# Nanobody variants against a Bacillota phage head closure protein

Target, a phage head closure protein from Bacillota: MIYKRPIAIEKLNLETEKWEDYLPLVHSNVNKSKGDSEYLNAGALQNKSEKVFKVRYNPMLKAIDGNTQLYRIIFDGQNYNIVGYDDFEERHQEVRLLGVR

Starting binder, a 124-residue nanobody (VHH): QVQLQESGGGLVQPGSSLRLSCAASGFTFDDYFMHWVRQAPGKGPEWVSSISQDGGYINYATSVKGRFSISRDNPSKTLYLQMNSLRPEDSAVYYCARFNNPPGSRNEKAIGYRGQGTQVTVSS

Predicted starting complex, target first:
């Protein structure tokens, strides 16, 4: 897997109510999770699309599992809500984060 | 002009149910994830549940999963939390929240908007 697209992952501190650095630079492979549905919505730019962010496993990513609402992805100047975490077969090789805008 | 107003809290016994409502105005409700956050006396705030714009993605804190159900009605601009099998540890002020998610600035509060809260007290 080639990981060329940089992302940042930030953590919400509920006490201060601020987003803080968590993993400020992570290299990712980014794909649209719903294929070419943006094309079928002709005339509308779909900035609220779903993306799958694939990243190499890092033990700090485990904290996102079950707590996705406390983390967000910053990619290409946009923030994505994390709605899914998947460590394929718990192999600790690649983590898939489902991001929604 | 963003306004969120929670209601439906009360004093109930363990095992009871309550339904919280949150009336939203002053923004395009349909464009935002909505959240429930609660805060017990002397404790930090705790995230409870989130729901995406069309309800397609829903998540719960482990402590409430299977007992609480979040929903939204976009035509009426209303967010709901159905709380079943209530326990004393669920006692808190419950807030409806919209996160303020601008790119690039970490000095702005992430919970940009919340209501006044509604008190839930579970006591025998």
């Amino acid at each position: 897997m080639i990981y060329k697209r940089p992302i940042a992952i930030e953590k919400l501190n509920l006490e201060t109510e601020k987003w803080e650095d968590y993993l400020p630079l992570v290299h990712s492979n980014v794909n649209k999770s719903k294929g070419d549905s943006e094309y079928l919505n002709a005339g509308a730019l779909q900035n609220k699309s779903e993306k799958v962010f694939k990243v190499r496993y890092n033990p700090m990513l485990k904290a996102i599992d079950g707590n996705t609402q406390l983390y967000r992805i910053i990619f290409d100047g946009q923030n994505y809500n994390i709605v899914g975490y998947d460590d394929f077969e718990e192999r600790h090789q690649e983590v898939r984060l489902l991001g929604v805008r | 002009q963003v306004q969120l107003q929670e209601s439906g809290g009360g004093l109930v016994q363990p095992g009871s149910s309550l339904r919280l409502s949150c009336a939203a105005s002053g923004f395009t409700f349909d464009d935002y994830f909505m959240h429930w956050v609660r805060q017990a006396p002397g404790k930090g705030p705790e995230w409870v549940s989130s729901i995406s714009q069309d309800g397609g993605y829903i998540n719960y804190a482990t402590s409430v999963k299977g007992r609480f159900s979040i929903s939204r009605d976009n035509p009426s601009k209303t967010l709901y939390l159905q709380m079943n099998s209530l326990r004393p540890e669920d006692s808190a002020v419950y807030y409806c929240a919209r996160f303020n998610n601008p790119p690039g600035s970490r000095n702005e509060k992430a919970i940009g908007y919340r209501g006044q809260g509604t008190q839930v007290t579970v006591s025998s």

Residues were numbered sequentially along each chain, without an antibody numbering scheme.

The site lay mostly on the target's strands. Binder F33 and Y57 covered a hydrophobic patch formed by target V83, L98 and V100. CDR3 ran across a more polar surface that included target E10, E17, W19, D21 and N79, while the framework reached target L14, E15, E17 and Q69.

All structures and outcomes here came from computational prediction, and none was measured in an experiment. Each candidate was compared with the template, meaning the best design up to that point.

## CDR1 and the base of CDR3

The predicted effect of F33Y on binding was detrimental. In CDR1, F33 had rested against target N81, V83 and V100. Tyrosine kept the first two and reached target Q69 but lost V100, suggesting that the added hydroxyl shifted the ring away from part of the hydrophobic patch.

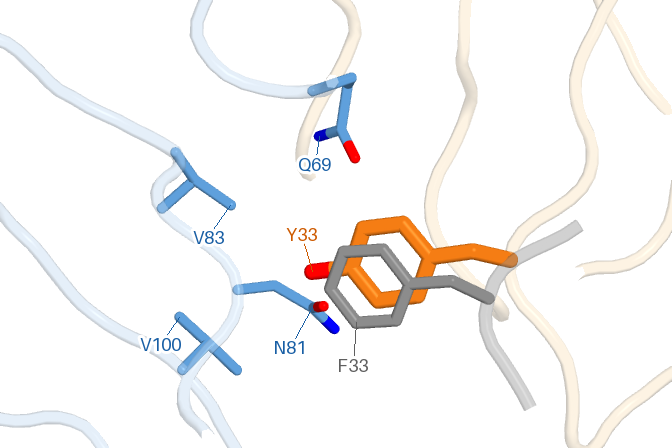
F33Y beside target Q69, N81, V83 and V100, with the old side chain gray, the new one orange and target residues blue. Here and below, any dashes link polar atoms that lie close in one sampled model; only those that persist from model to model count as bonds in the text.

In the model, F33L with F99E appeared to compromise binding severely. No reliable complex emerged, so the new contacts were unknown. The pair removed the ring on target V83 and V100 and put a charge where CDR3 had met target L12. Either replacement could have been responsible, and the starting design remained the template.

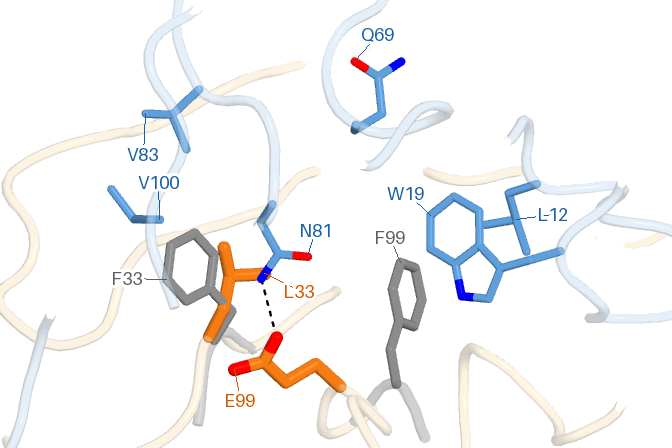
F33L and F99E with target L12, W19, N81, V83 and V100.

## CDR2 and the CDR3 loop

Together, S50Y and D54N in CDR2 rendered the binder more potent in the prediction. S50 had only grazed target Q69, whereas Y50 lay against both Q69 and V83. Position 54 made no lasting contact in either form. The larger ring plausibly filled space beside the hydrophobic patch, although neither replacement was tested alone. Both entered the template.

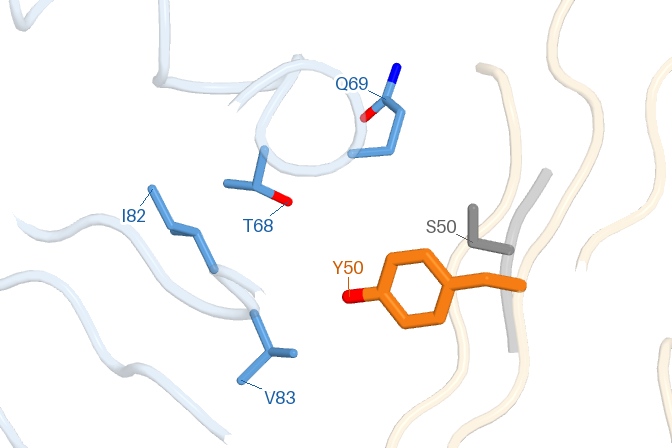
S50Y with target T68, Q69, I82 and V83.

Computed binding after P102G was stronger, and the replacement was kept. Proline and glycine both made a backbone hydrogen bond to target N79, but neighboring binder N101 gained a hydrogen bond to target R72. Removing the proline's constraint may have let CDR3 settle more closely on this polar surface.

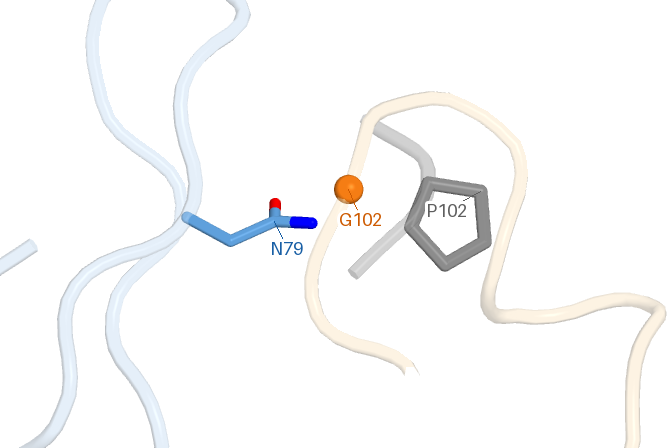
P102G with target N79.

The modelled effect of S105D with A110T was favorable, and both CDR3 replacements were carried forward. The local contacts did not explain the gain. Position 105 gave up a hydrogen bond to target R72 and merely brushed N79, while position 110 traded a backbone bond with target E17 and packing on W19 for glancing contact. Elsewhere, binder V37, F99 and K109 gained packing on target L14, W19 and E10, respectively, so the loop may have reseated.

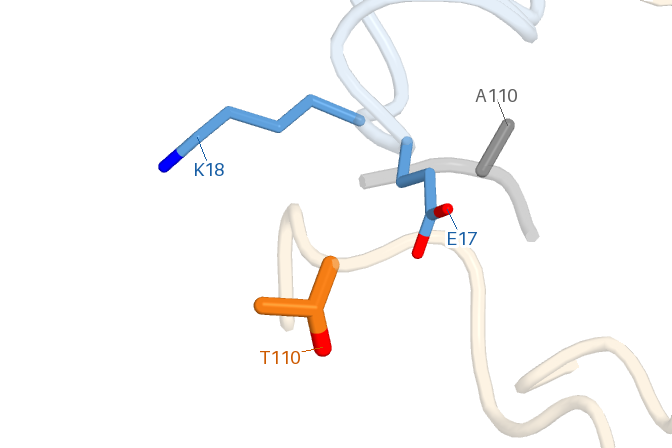
A110T with target E17 and K18, the old binder laid onto the new pose.

N101R with K109R appeared to compromise predicted binding, and the template stood. Binder N101 had hydrogen-bonded to target R72 and N81. Arginine lost those bonds and sat near the positive charges of the target's K48 and R101. At binder position 109, arginine preserved the salt bridges to target E10 and D21, making position 101 the likelier, though unproven, source of the loss.

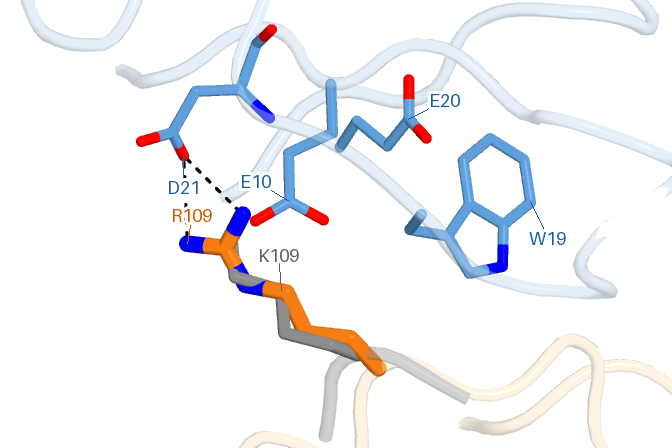
K109R with target E10, W19, E20 and D21.

## The hydrophobic patch and the CDR3 contacts

F33R with T110A rendered the candidate far less potent in the model. It could not be placed on the target with confidence. Position 110 had made only light contact, whereas F33 had covered target V83 and V100, where a charged side chain would probably be costly to bury. This pair could not separate the two effects.

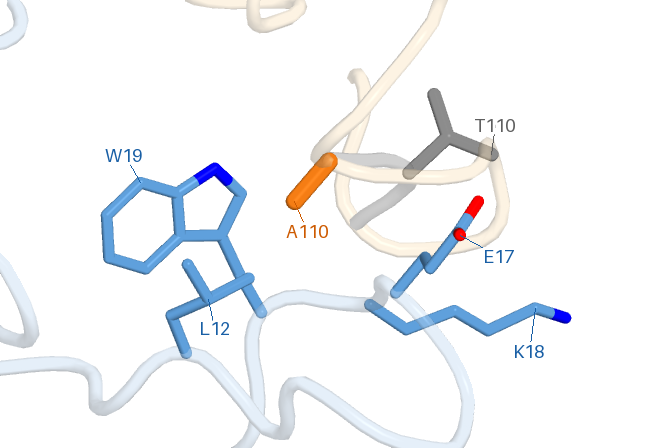
T110A with target L12, E17, K18 and W19.

Predicted binding after F33Y with P103M was much weaker. Y33 retained target N81 but neither valine. M103 leaned on target K48, where proline had only skimmed target Q78 and R101. Binder Y50 also came off target V83, and binder F99 off target W19, which suggested a broad loosening that the methionine contact did not offset.

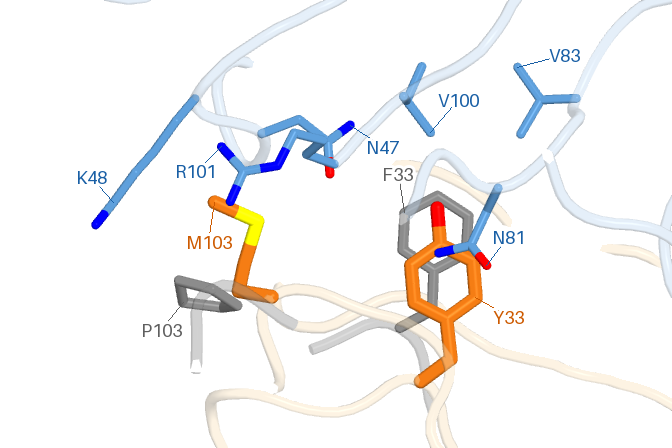
F33Y and P103M with target K48, N81, V83, V100 and R101.

The computed effect of Y57I with K109F was strongly detrimental. The model found no dependable binding arrangement. In the template, Y57 of CDR2 had hydrogen-bonded to target E50 and covered V83, L98 and V100, while K109 had formed salt bridges with target E10 and D21. Neither nonpolar replacement could supply those polar side-chain interactions, a plausible reason for the drop.

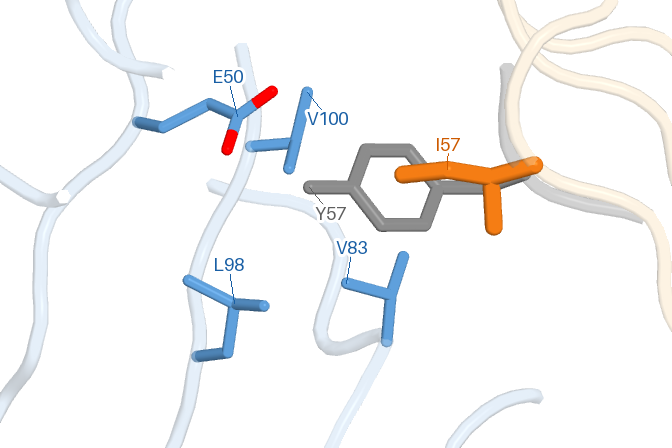
Y57I with target E50, V83, L98 and V100, the variant laid onto the template's pose.

## CDR3 and the rim of the site

In the prediction, I111L appeared to be neutral for binding. Like isoleucine, leucine sat against target L12 and E17 and shared a backbone hydrogen bond with E17. This CDR3 position seemed to accept either aliphatic shape, and the template kept I111.

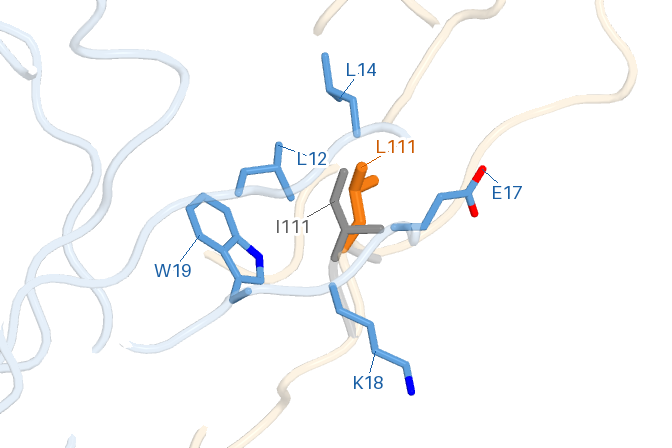
I111L with target L12, L14, E17, K18 and W19.

D31R left the binder's expected potency about the same and was not adopted. D31 in CDR1 had no consistent partner. Arginine reached target Q46, while binder K109 lost its packing on target E10. An exposed contact at the rim probably added little.

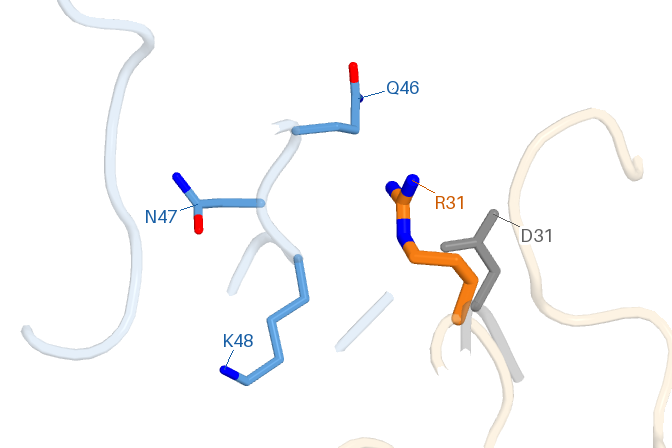
D31R with target Q46, N47 and K48.

Modelled binding after D105G was weaker. Aspartate had hardly met target N79, and glycine gained a backbone hydrogen bond to it. However, binder N101 shifted its packing from target N79 toward W19 and R72, and binder V37 left target L14. The contacts gave no clear explanation, though glycine may have altered the loop's preferred shape.

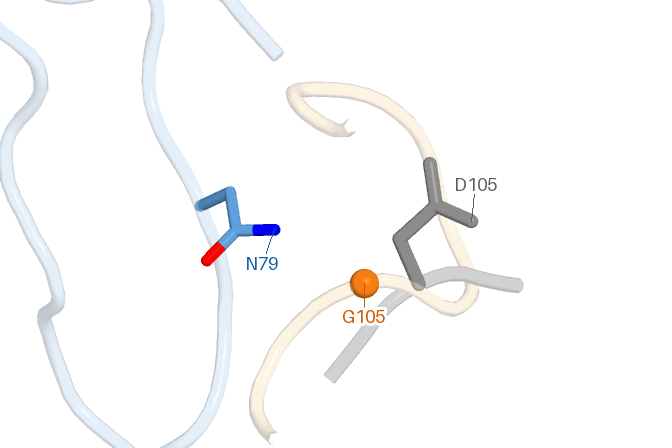
D105G with target N79.

## Contacts across the three CDRs

The predicted effect of N59H with K109Y was highly detrimental. N59 in CDR2 had lightly touched target T68 and Q69, and K109 had engaged target E10, D21 and the W19 backbone. H59 instead met target A8 and I74, and Y109 met target L23 and P24. These different partners suggested a displaced binder, perhaps because the lysine's charge no longer held it in place.

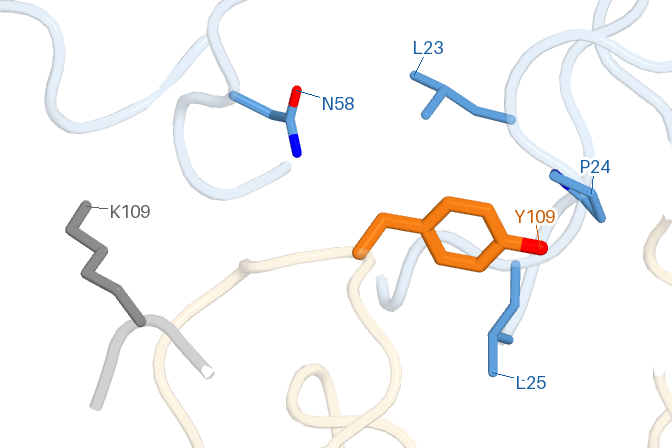
K109Y with target L23, P24, L25 and N58, the old binder laid onto the new pose.

F33N with I111F appeared to compromise computed binding greatly. F111 preserved the contacts with target L12 and E17. The small, polar N33 lost target V83 and V100 and scarcely reached N81, and binder Y50 also lost target V83. That pattern pointed toward position 33, without excluding a cost from F111.

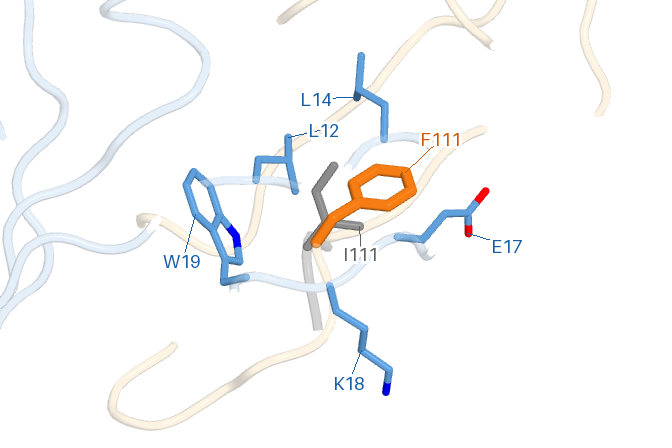
I111F with target L12, L14, E17, K18 and W19.

T110A alone rendered the binder less potent in the model. Alanine recovered the backbone bond with target E17 and the packing on W19 that threonine lacked. Yet binder F99 lost target W19, binder V37 lost target L14, and binder N100 lost its backbone bond to target N79. Threonine was retained, and its benefit seemed indirect, through the positioning of other residues.

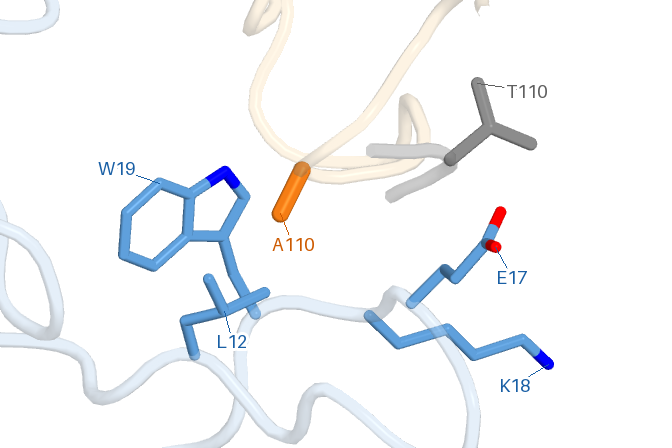
T110A with target L12, E17, K18 and W19, the old binder laid onto the new pose.

Predicted binding after F33R alone was far weaker. Arginine stayed against target N81 but lost V83 and V100, while binder Y50 and Y57 lost target V83 and L98, respectively. This single replacement sufficed for a large loss, probably because its charge and shape disrupted the aromatic group covering the patch.

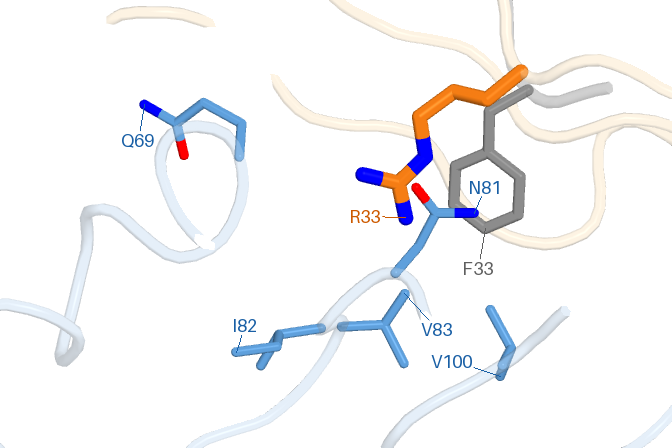
F33R with target Q69, N81, I82, V83 and V100.

## The whole interface

The best design carried S50Y, D54N, P102G, S105D and A110T. Its interface was modelled with confidence, and its predicted binding ranked far above that of the start.

Final sequence: QVQLQESGGGLVQPGSSLRLSCAASGFTFDDYFMHWVRQAPGKGPEWVSYISQNGGYINYATSVKGRFSISRDNPSKTLYLQMNSLRPEDSAVYYCARFNNGPGDRNEKTIGYRGQGTQVTVSS

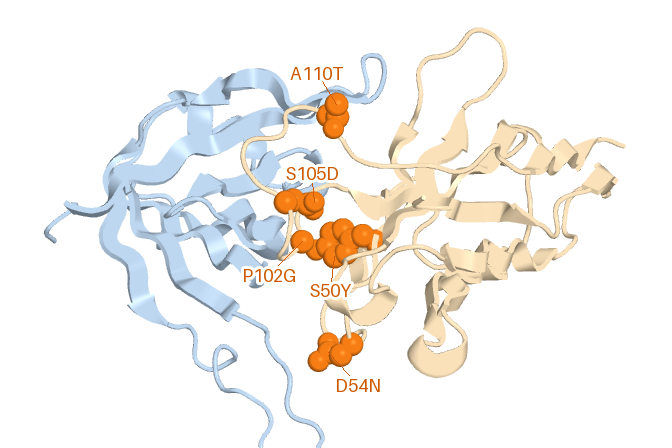
The final complex, with the target pale blue, the binder pale orange and side chains that differ from the start as orange spheres.

The predictions favored aromatic cover over target V83, L98 and V100, supplied by binder F33, Y50 and Y57, with Y57 also hydrogen-bonding to target E50. Every candidate that replaced F33 fared worse, even with tyrosine.

In CDR3, they favored a neutral hydrogen-bonding N101 against target R72 and N81, and a positive K109 against target E10 and D21. Binder F99 and an aliphatic residue at 111, either isoleucine or leucine, covered target L12. Several of these preferences rested on paired replacements and were correspondingly less certain. Binder G102, D105 and T110 were preferred to the alternatives tested singly, probably for loop shape, since they made little direct contact.

By these predictions, the changes to avoid were added polarity or charge at binder position 33 and, more tentatively, removal of the rings at 57 or 99, a positive charge at 101, and an aromatic residue in place of the charge at 109.